Target, class I hydrophobin 7 from Pleurotus ostreatus: SPLQVRTSDKCNTGTVHCCNSMKKSDSADISKIASLLQLDVKGVVGDVGLQCSPLVSLVGGGSKCSGQTVCCDQTKFNGLVNIGCSPINVGL

Starting design, an 81-residue minibinder: QVLTVDGIDYPYEILIRPDPKRGHYTVYIPFSFKDKNGKIGFMIVAIRKNGTIRDESDLPESSSAYKKIIEEAARQFKKLQ

Structure prediction before any mutation:
Amino acid sequence: SPLQVRTSDKCNTGTVHCCNSMKKSDSADISKIASLLQLDVKGVVGDVGLQCSPLVSLVGGGSKCSGQTVCCDQTKFNGLVNIGCSPINVGL
Amino acid sequence: QVLTVDGIDYPYEILIRPDPKRGHYTVYIPFSFKDKNGKIGFMIVAIRKNGTIRDESDLPESSSAYKKIIEEAARQFKKLQ
Repeated sequence: SPLQVRTSDKCNTGTVHCCNSMKKSDSADISKIASLLQLDVKGVVGDVGLQCSPLVSLVGGGSKCSGQTVCCDQTKFNGLVNIGCSPINVGL
Repeated sequence: QVLTVDGIDYPYEILIRPDPKRGHYTVYIPFSFKDKNGKIGFMIVAIRKNGTIRDESDLPESSSAYKKIIEEAARQFKKLQ
């Protein structure tokens, strides 16, 4: 492969996502959203990403993240809520 | 589907989560938007089978967009009845 650095290389686990906001899994905001969506977030390690899209390898195509670039383990409600997210300290 | 309020688009989708064990369901209608600065926000409206409405929103409750989103979500819910 001519590309040695892939989007997946930025995440030890999960995949790279662009999220509008990030909240801690034990925050009151996430408790309210989880109750609203009937999601079980008990025992979740990491943060919860809100309104996330998968960040595919489109660097040559000019795709940029206007939110926060994170690694997330699970996607719910078509990216509305993403579970097991951790920040990436890389500007994608 | 898209709701437009004061020139701002609020795309949304309708998600139905049944509970057949109880004969119940909840309709979730997530709206997203981009403000004038390009920041992305959301508003999620949840309507139970009995008509009870709940939401979580980045919009203030006093805004016209908030009120119109609630009205649109309620309208979509009634279509499903």

The site on the target included a helical stretch bearing Asp29, Lys32 and the hydrophobic Ile33, Leu36 and Leu37. Strands contributed Asn20, Ser21, Lys23, Leu50 and Leu80, while loops supplied residues such as Gln38, Gln51, Phe77 and Asn78.

All structures and outcomes here were computed, so they describe predicted interface quality and were not tested by experiment. Each mutant was made from the best design so far and compared with it, beginning with the starting design, which could not be placed reliably on the target.

## Mutant 1: Ile44 to Leu

Ile44, in strand 5 of the binder, was replaced by its isomer Leu. With no reliable starting pose, it had no assignable contacts. The replacement was predicted to be deleterious and was dropped. The mutant also lacked a dependable pose, so contacts could not explain the difference.

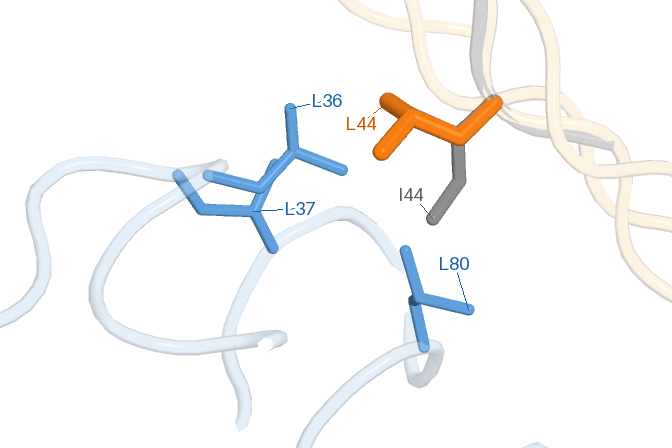
Ile44 to Leu, with the old binder laid onto the new pose, the old side chain gray, the new one orange, and target Leu36, Leu37 and Leu80 blue. The close-ups each come from a single predicted structure, whose polar contacts are dashed; the text counts only contacts that most of the models share.

## Mutant 2: Glu13 to Arg, Ile44 to Leu

Ile44 to Leu was next paired with Glu13 to Arg in a binder loop; neither old residue had known partners. This mutant was predicted to bind far better and became the best design so far.

Arg13 hydrogen-bonded to target Gln51 and the backbone of Asn78, while Leu44 nestled against target Leu36, Leu37 and Leu80. Since Leu44 alone had not helped, Arg13 made the difference, at least alongside Leu44. Its long side chain, rich in hydrogen-bond donors, may have anchored the binder to the target's loops.

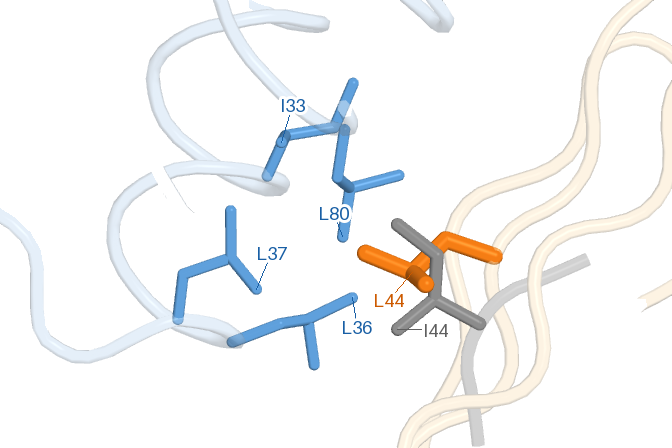
Ile44 to Leu, with target Ile33, Leu36, Leu37 and Leu80.

## Mutant 3: Ala46 to Gly

Binder Ala46, in strand 5, rested against target Leu36 before its replacement by Gly. Predicted binding was worse, and Ala stayed. Gly46 only grazed Leu36, suggesting that even a methyl group provided useful cover for this leucine. Glycine may also have loosened the strand.

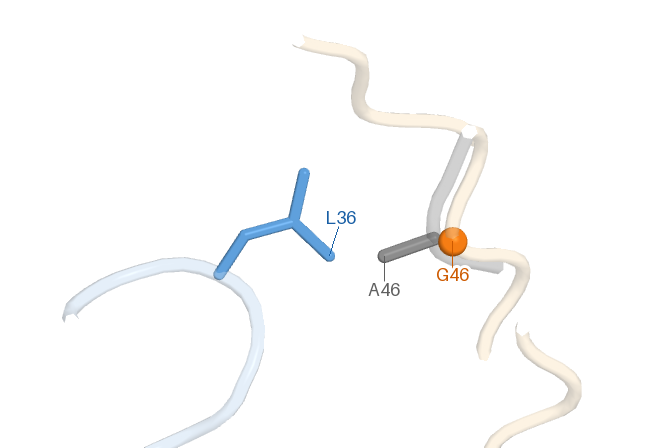
Ala46 to Gly, with target Leu36.

## Mutant 4: Phe42 to Val, Asp58 to Gln

Phe42 in binder strand 5 became Val, and Asp58 in a loop became Gln. Phe42 had lain against target Ile33, Leu50, Gln51 and Leu80; Asp58 had formed a salt bridge with target Lys23, close to the like-charged Asp29. The pair was predicted to be strongly deleterious and was discarded.

Val42 reached only Gln51, Gln58 lost the salt bridge, and binder Leu44 lost contact with target Leu36. Reduced packing and lost charge pairing were both plausible causes, but could not be separated.

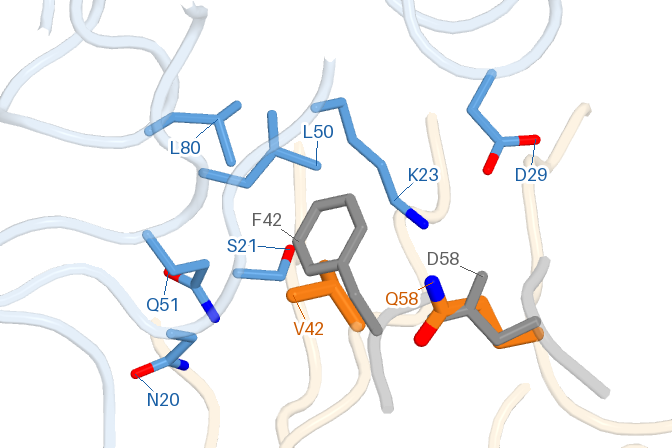
Phe42 to Val and Asp58 to Gln, with target residues including Lys23, Asp29, Leu50, Gln51 and Leu80.

## Mutant 5: Tyr28 to Phe

Tyr28, in binder strand 4, contacted target Leu36 and Leu37 and hydrogen-bonded to the Leu36 backbone. Replacing it with Phe was predicted to be probably deleterious, so Tyr was kept. Phe28 still met both leucines, and binder Ile40 gained contact with target Ser21. Any cost may have come from losing the hydroxyl and its hydrogen bond.

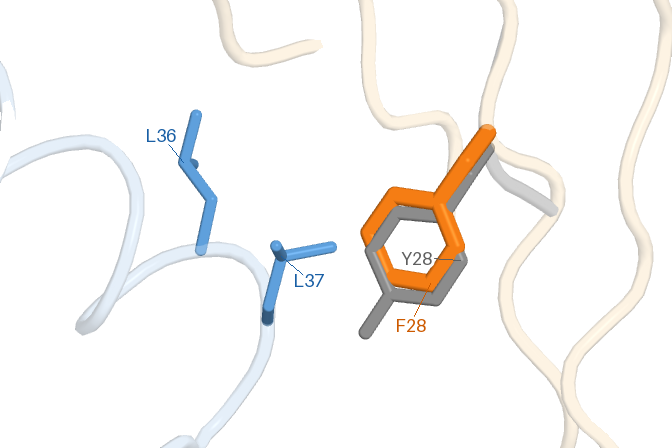
Tyr28 to Phe, with target Leu36 and Leu37.

## Mutant 6: Leu44 to Phe

Binder Leu44, seated among target Leu36, Leu37 and Leu80, was replaced by Phe. The mutant was predicted to bind far worse and was set aside. It could no longer be placed with confidence. Hydrophobicity alone seemed insufficient here, perhaps because the rigid ring was too bulky for the space.

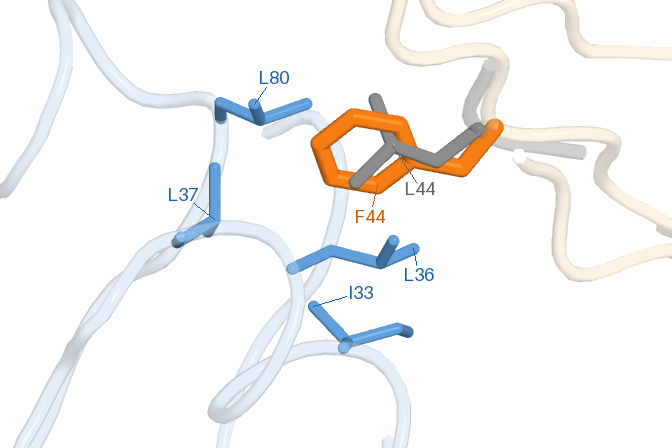
Leu44 to Phe, with target Ile33, Leu36, Leu37 and Leu80.

## Mutant 7: Arg54 to Met

Arg54, in binder strand 6, leaned on target Leu36 and was changed to Met. This was predicted to be deleterious, and Arg remained.

Met54 kept that contact. Binder Arg22 and the Asp55 backbone gained hydrogen bonds to target Gln38 and Lys32, respectively, and binder Glu56 met target Asp29, but binder Leu15 parted from target Leu80. These mixed changes did not clearly explain the result.

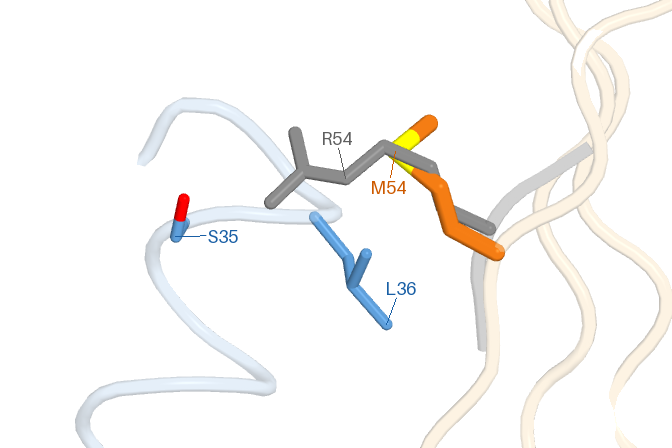
Arg54 to Met, with target Ser35 and Leu36.

## Mutant 8: Thr26 to Phe, Leu44 to Lys

Thr26 in binder strand 4, which just brushed target Gln38, became Phe, while Leu44, against the target's leucines, became Lys. Predicted binding fell sharply, and neither replacement was kept. No reliable pose remained. Placing a charge against a hydrophobic patch was a likely cause, although Phe26 could have contributed.

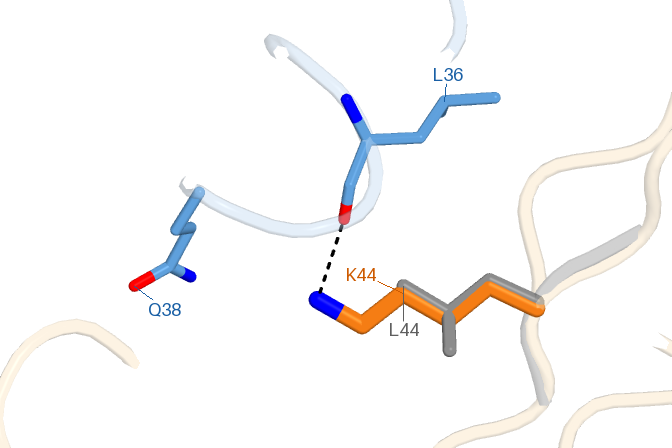
Leu44 to Lys, with the old binder laid onto the new pose and target Leu36 and Gln38 drawn.

## Mutant 9: Arg17 to Trp, Tyr28 to Asn

Arg17 in binder strand 3 was replaced by Trp, and Tyr28 by Asn. Arg17 had hydrogen-bonded to the backbone of target Leu37 and lain against Phe77; Tyr28 had engaged target Leu36 and Leu37. The combination was predicted to be strongly deleterious and was dropped.

The complex had no trustworthy arrangement. Removing both side chains that bonded to the helical backbone may have unseated the binder, but neither replacement could be singled out.

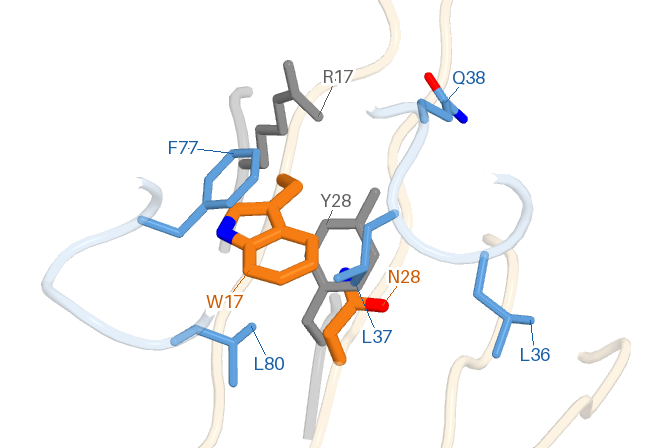
Arg17 to Trp and Tyr28 to Asn, with target Leu36, Leu37, Gln38, Phe77 and Leu80.

## Mutant 10: Arg17 to Leu

Binder Arg17, the partner of target Leu37 and Phe77, was now replaced alone, by Leu. This mutant was predicted to bind far worse, so Arg was retained.

Leu17 still touched Phe77 but could not bond to the Leu37 backbone. Binder Leu15, Pro30 and Phe42 lost contact with target Leu80, Gln51 and Leu50, respectively, although binder Arg54 gained a hydrogen bond to the target's Ser35 backbone. The Arg17 bond thus appeared to help align the wider sheet.

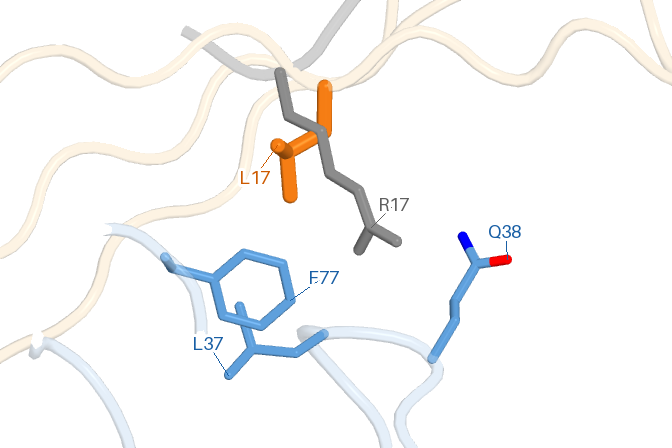
Arg17 to Leu, with target Leu37, Gln38 and Phe77.

## Mutant 11: Phe42 to Lys

Lys replaced binder Phe42, whose ring had spanned target Ile33, Leu50, Gln51 and Leu80. The predicted effect was strongly deleterious, and Phe stayed. The mutant had no dependable placement, probably because a flexible, charged side chain was a poor match for this largely nonpolar surface.

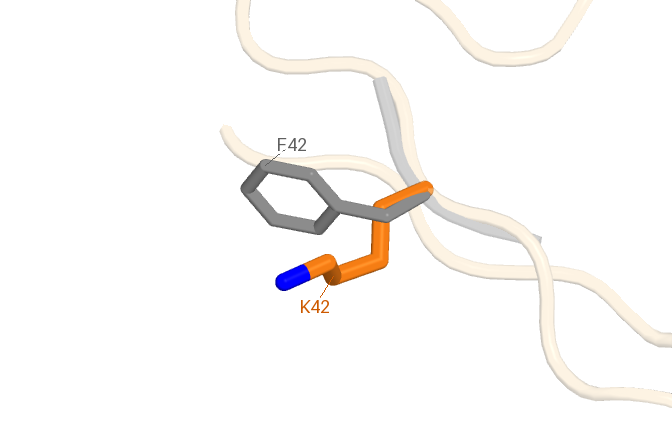
Phe42 to Lys, with the old binder laid onto the new pose.

## Mutant 12: Ile40 to Asn

Ile40, in binder strand 5, sat against target Asn20 and was replaced by Asn. The replacement was predicted to be beneficial, and this mutant became the best design so far.

Asn40 preserved the contact and added a hydrogen bond to the Asn20 backbone. The backbone of binder Asp55 also bonded to target Lys32. An amide likely suited this polar part of the site better than a hydrocarbon of similar size.

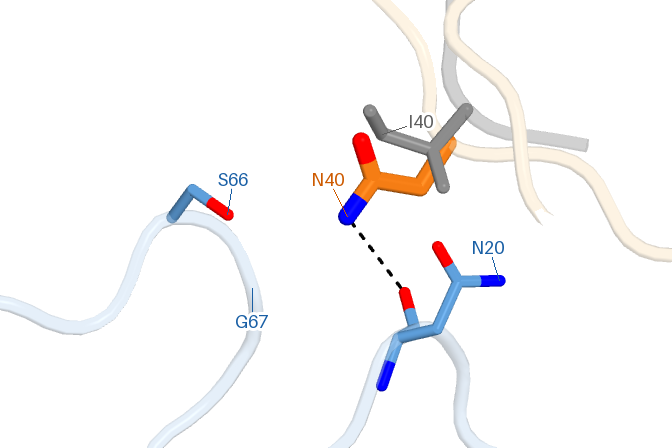
Ile40 to Asn, with target Asn20, Ser66 and Gly67.

## Mutant 13: Tyr28 to Phe, Glu56 to Ala

Binder Tyr28, on target Leu36 and Leu37, became Phe, and Glu56 in strand 6 became Ala. Glu56 had touched target Lys32 and Ile33, with its negative charge near Asp29. Together the replacements were predicted to be neutral and were not carried forward.

Phe28 lost the backbone hydrogen bond, Ala56 reached only Lys32, and binder Leu44 left target Leu80. Binder Asp19, Asn40 and Arg54 gained hydrogen bonds to target Gln38, the Ser66 backbone and Ser35, respectively. These gains, with relief of charge repulsion, may have offset the losses.

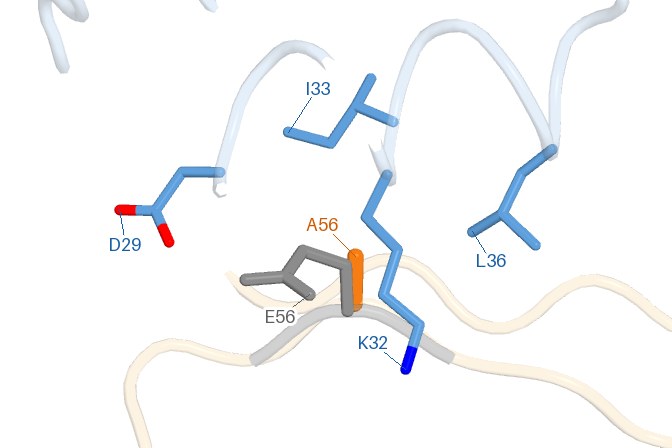
Glu56 to Ala, with target Asp29, Lys32, Ile33 and Leu36.

## Mutant 14: Glu56 to Gln

Binder Glu56, still against target Lys32 and Ile33 and near Asp29, was replaced by Gln. The mutant was predicted to bind better and took over as the best design so far.

Gln56 kept both packing contacts and now touched and hydrogen-bonded to Asp29, though the bond from binder Asp55 to Lys32 disappeared. The neutral amide probably helped by turning a repulsion into an attraction with little change in shape.

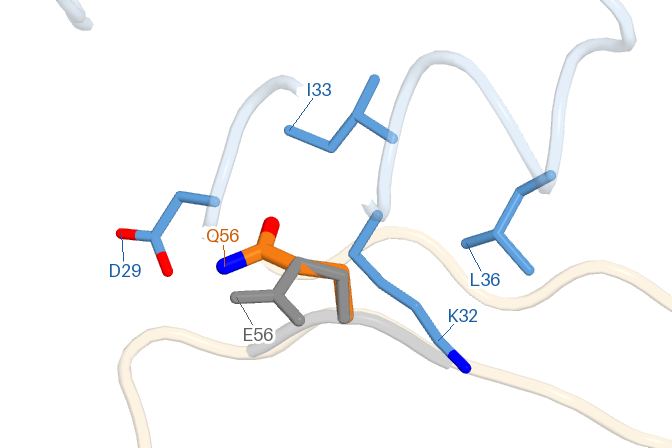
Glu56 to Gln, with target Asp29, Lys32, Ile33 and Leu36.

## Mutant 15: Tyr28 to His

His replaced binder Tyr28, which had covered target Leu36 and Leu37 and bonded to the Leu36 backbone. Predicted binding was about the same, and Tyr stayed. His28 preserved the hydrogen bond but lay against Leu37 only, suggesting that a smaller polar ring could do much the same job.

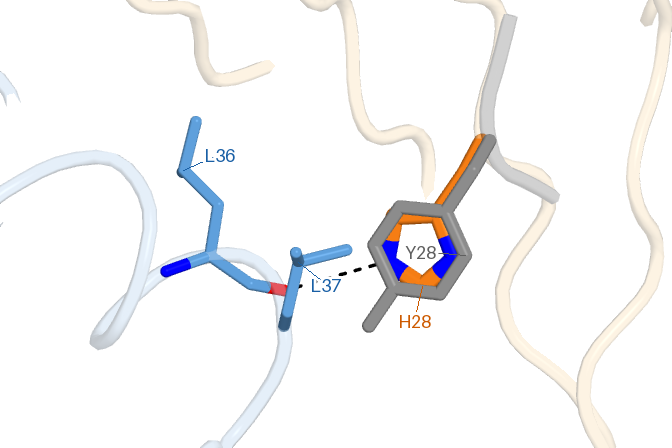
Tyr28 to His, with target Leu36 and Leu37.

## Mutant 16: Leu44 to Glu

Binder Leu44, which in this background contacted target Leu36 and Leu37, was changed to Glu. The replacement was predicted to be strongly deleterious and was rejected. No reliable pose was obtained, as with Phe and Lys earlier. Burying a carboxylate against leucines would presumably strip away its water without offering a polar partner.

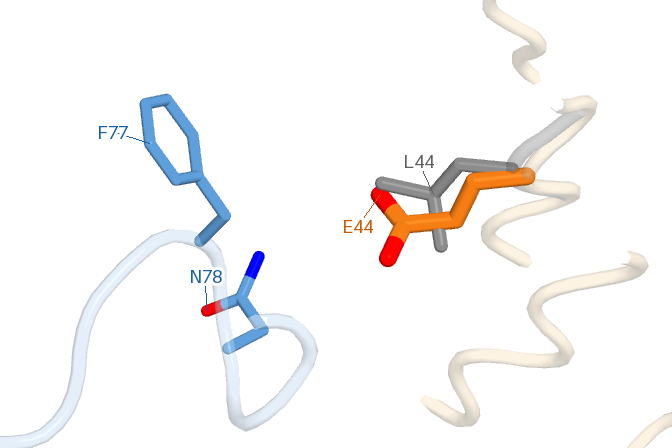
Leu44 to Glu, with the old binder laid onto the new pose and target Phe77 and Asn78 drawn.

## Mutant 17: Ser32 to Gln, Asp55 to Phe

Ser32 in binder strand 4, hydrogen-bonded to target Gln51, became Gln. Asp55 in strand 6, which scarcely reached target Lys32 and Leu36, became Phe. The pair was predicted to be neutral and was not adopted.

Gln32 touched and hydrogen-bonded to target Asn20 and Gln51, while Phe55 remained peripheral. Binder Asp19 gained a bond to target Gln38, but binder Ala46 lost target Leu36. The extra polar contacts may have been balanced by that lost packing.

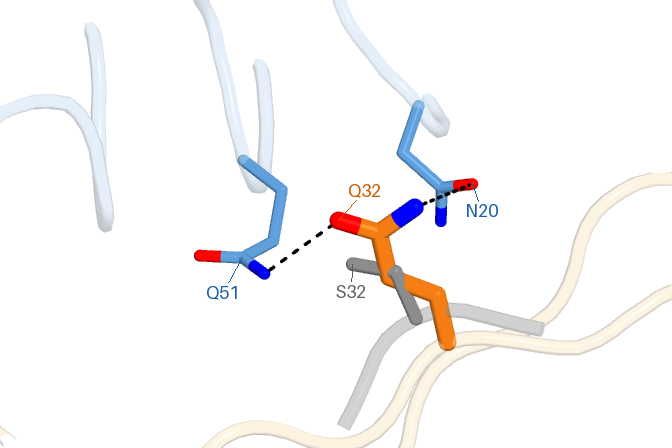
Ser32 to Gln, with target Asn20 and Gln51.

## Mutant 18: Tyr28 to Phe

Binder Tyr28, still on target Leu36 and Leu37, was again replaced by Phe, now alongside Asn40 and Gln56. This time the replacement was predicted to be neutral, and Tyr was retained.

Phe28 met both leucines without the backbone hydrogen bond, and binder Gln56 lost its bond to target Asp29. Neither bond therefore seemed essential, and the benefit of Gln56 may have owed more to removing a charge.

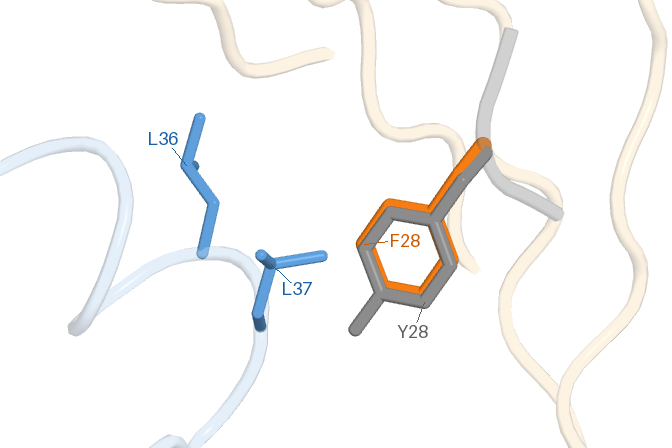
Tyr28 to Phe, with target Leu36 and Leu37.

## The best design overall

Mutant 14 was the best overall, carrying Glu13 to Arg, Ile40 to Asn, Ile44 to Leu and Glu56 to Gln. It was predicted to bind far better than the start, with a confidently modelled interface.

Final sequence: QVLTVDGIDYPYRILIRPDPKRGHYTVYIPFSFKDKNGKNGFMLVAIRKNGTIRDQSDLPESSSAYKKIIEEAARQFKKLQ

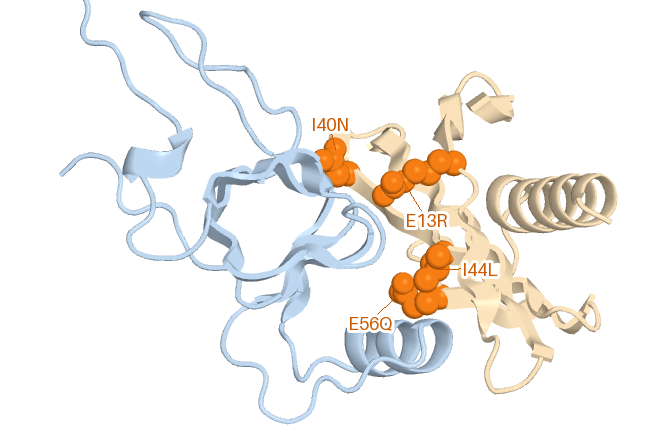
The whole final complex, with the target pale blue, the binder pale orange and side chains that differ from the start as orange spheres.

## What the predictions favored

The predictions favored a binder sheet that covered target Ile33, Leu36, Leu37, Leu50 and Leu80 with well-fitted nonpolar side chains: aromatic Phe42, aliphatic Leu44 and small Ala46, supported by Leu15 and Pro30. Binder position 28 accepted several rings, with His and, less consistently, Phe matching Tyr. At position 54, Arg was preferred to Met for unclear reasons.

Around that core, they favored hydrogen-bonding side chains: binder Arg13 for target Gln51 and the Asn78 backbone, Arg17 for the target's Leu37 backbone, Asn40 for target Asn20, and uncharged Gln56 beside target Asp29. Binder Asp58 paired with target Lys23, though its contribution was never isolated.

They disfavored charge at binder positions 42 and 44, a bulky ring at 44, Gly at 46, Leu at 17, and Glu at 13 or 56. Extra contacts at the rim did not by themselves improve predicted binding when packing on the hydrophobic patch was lost.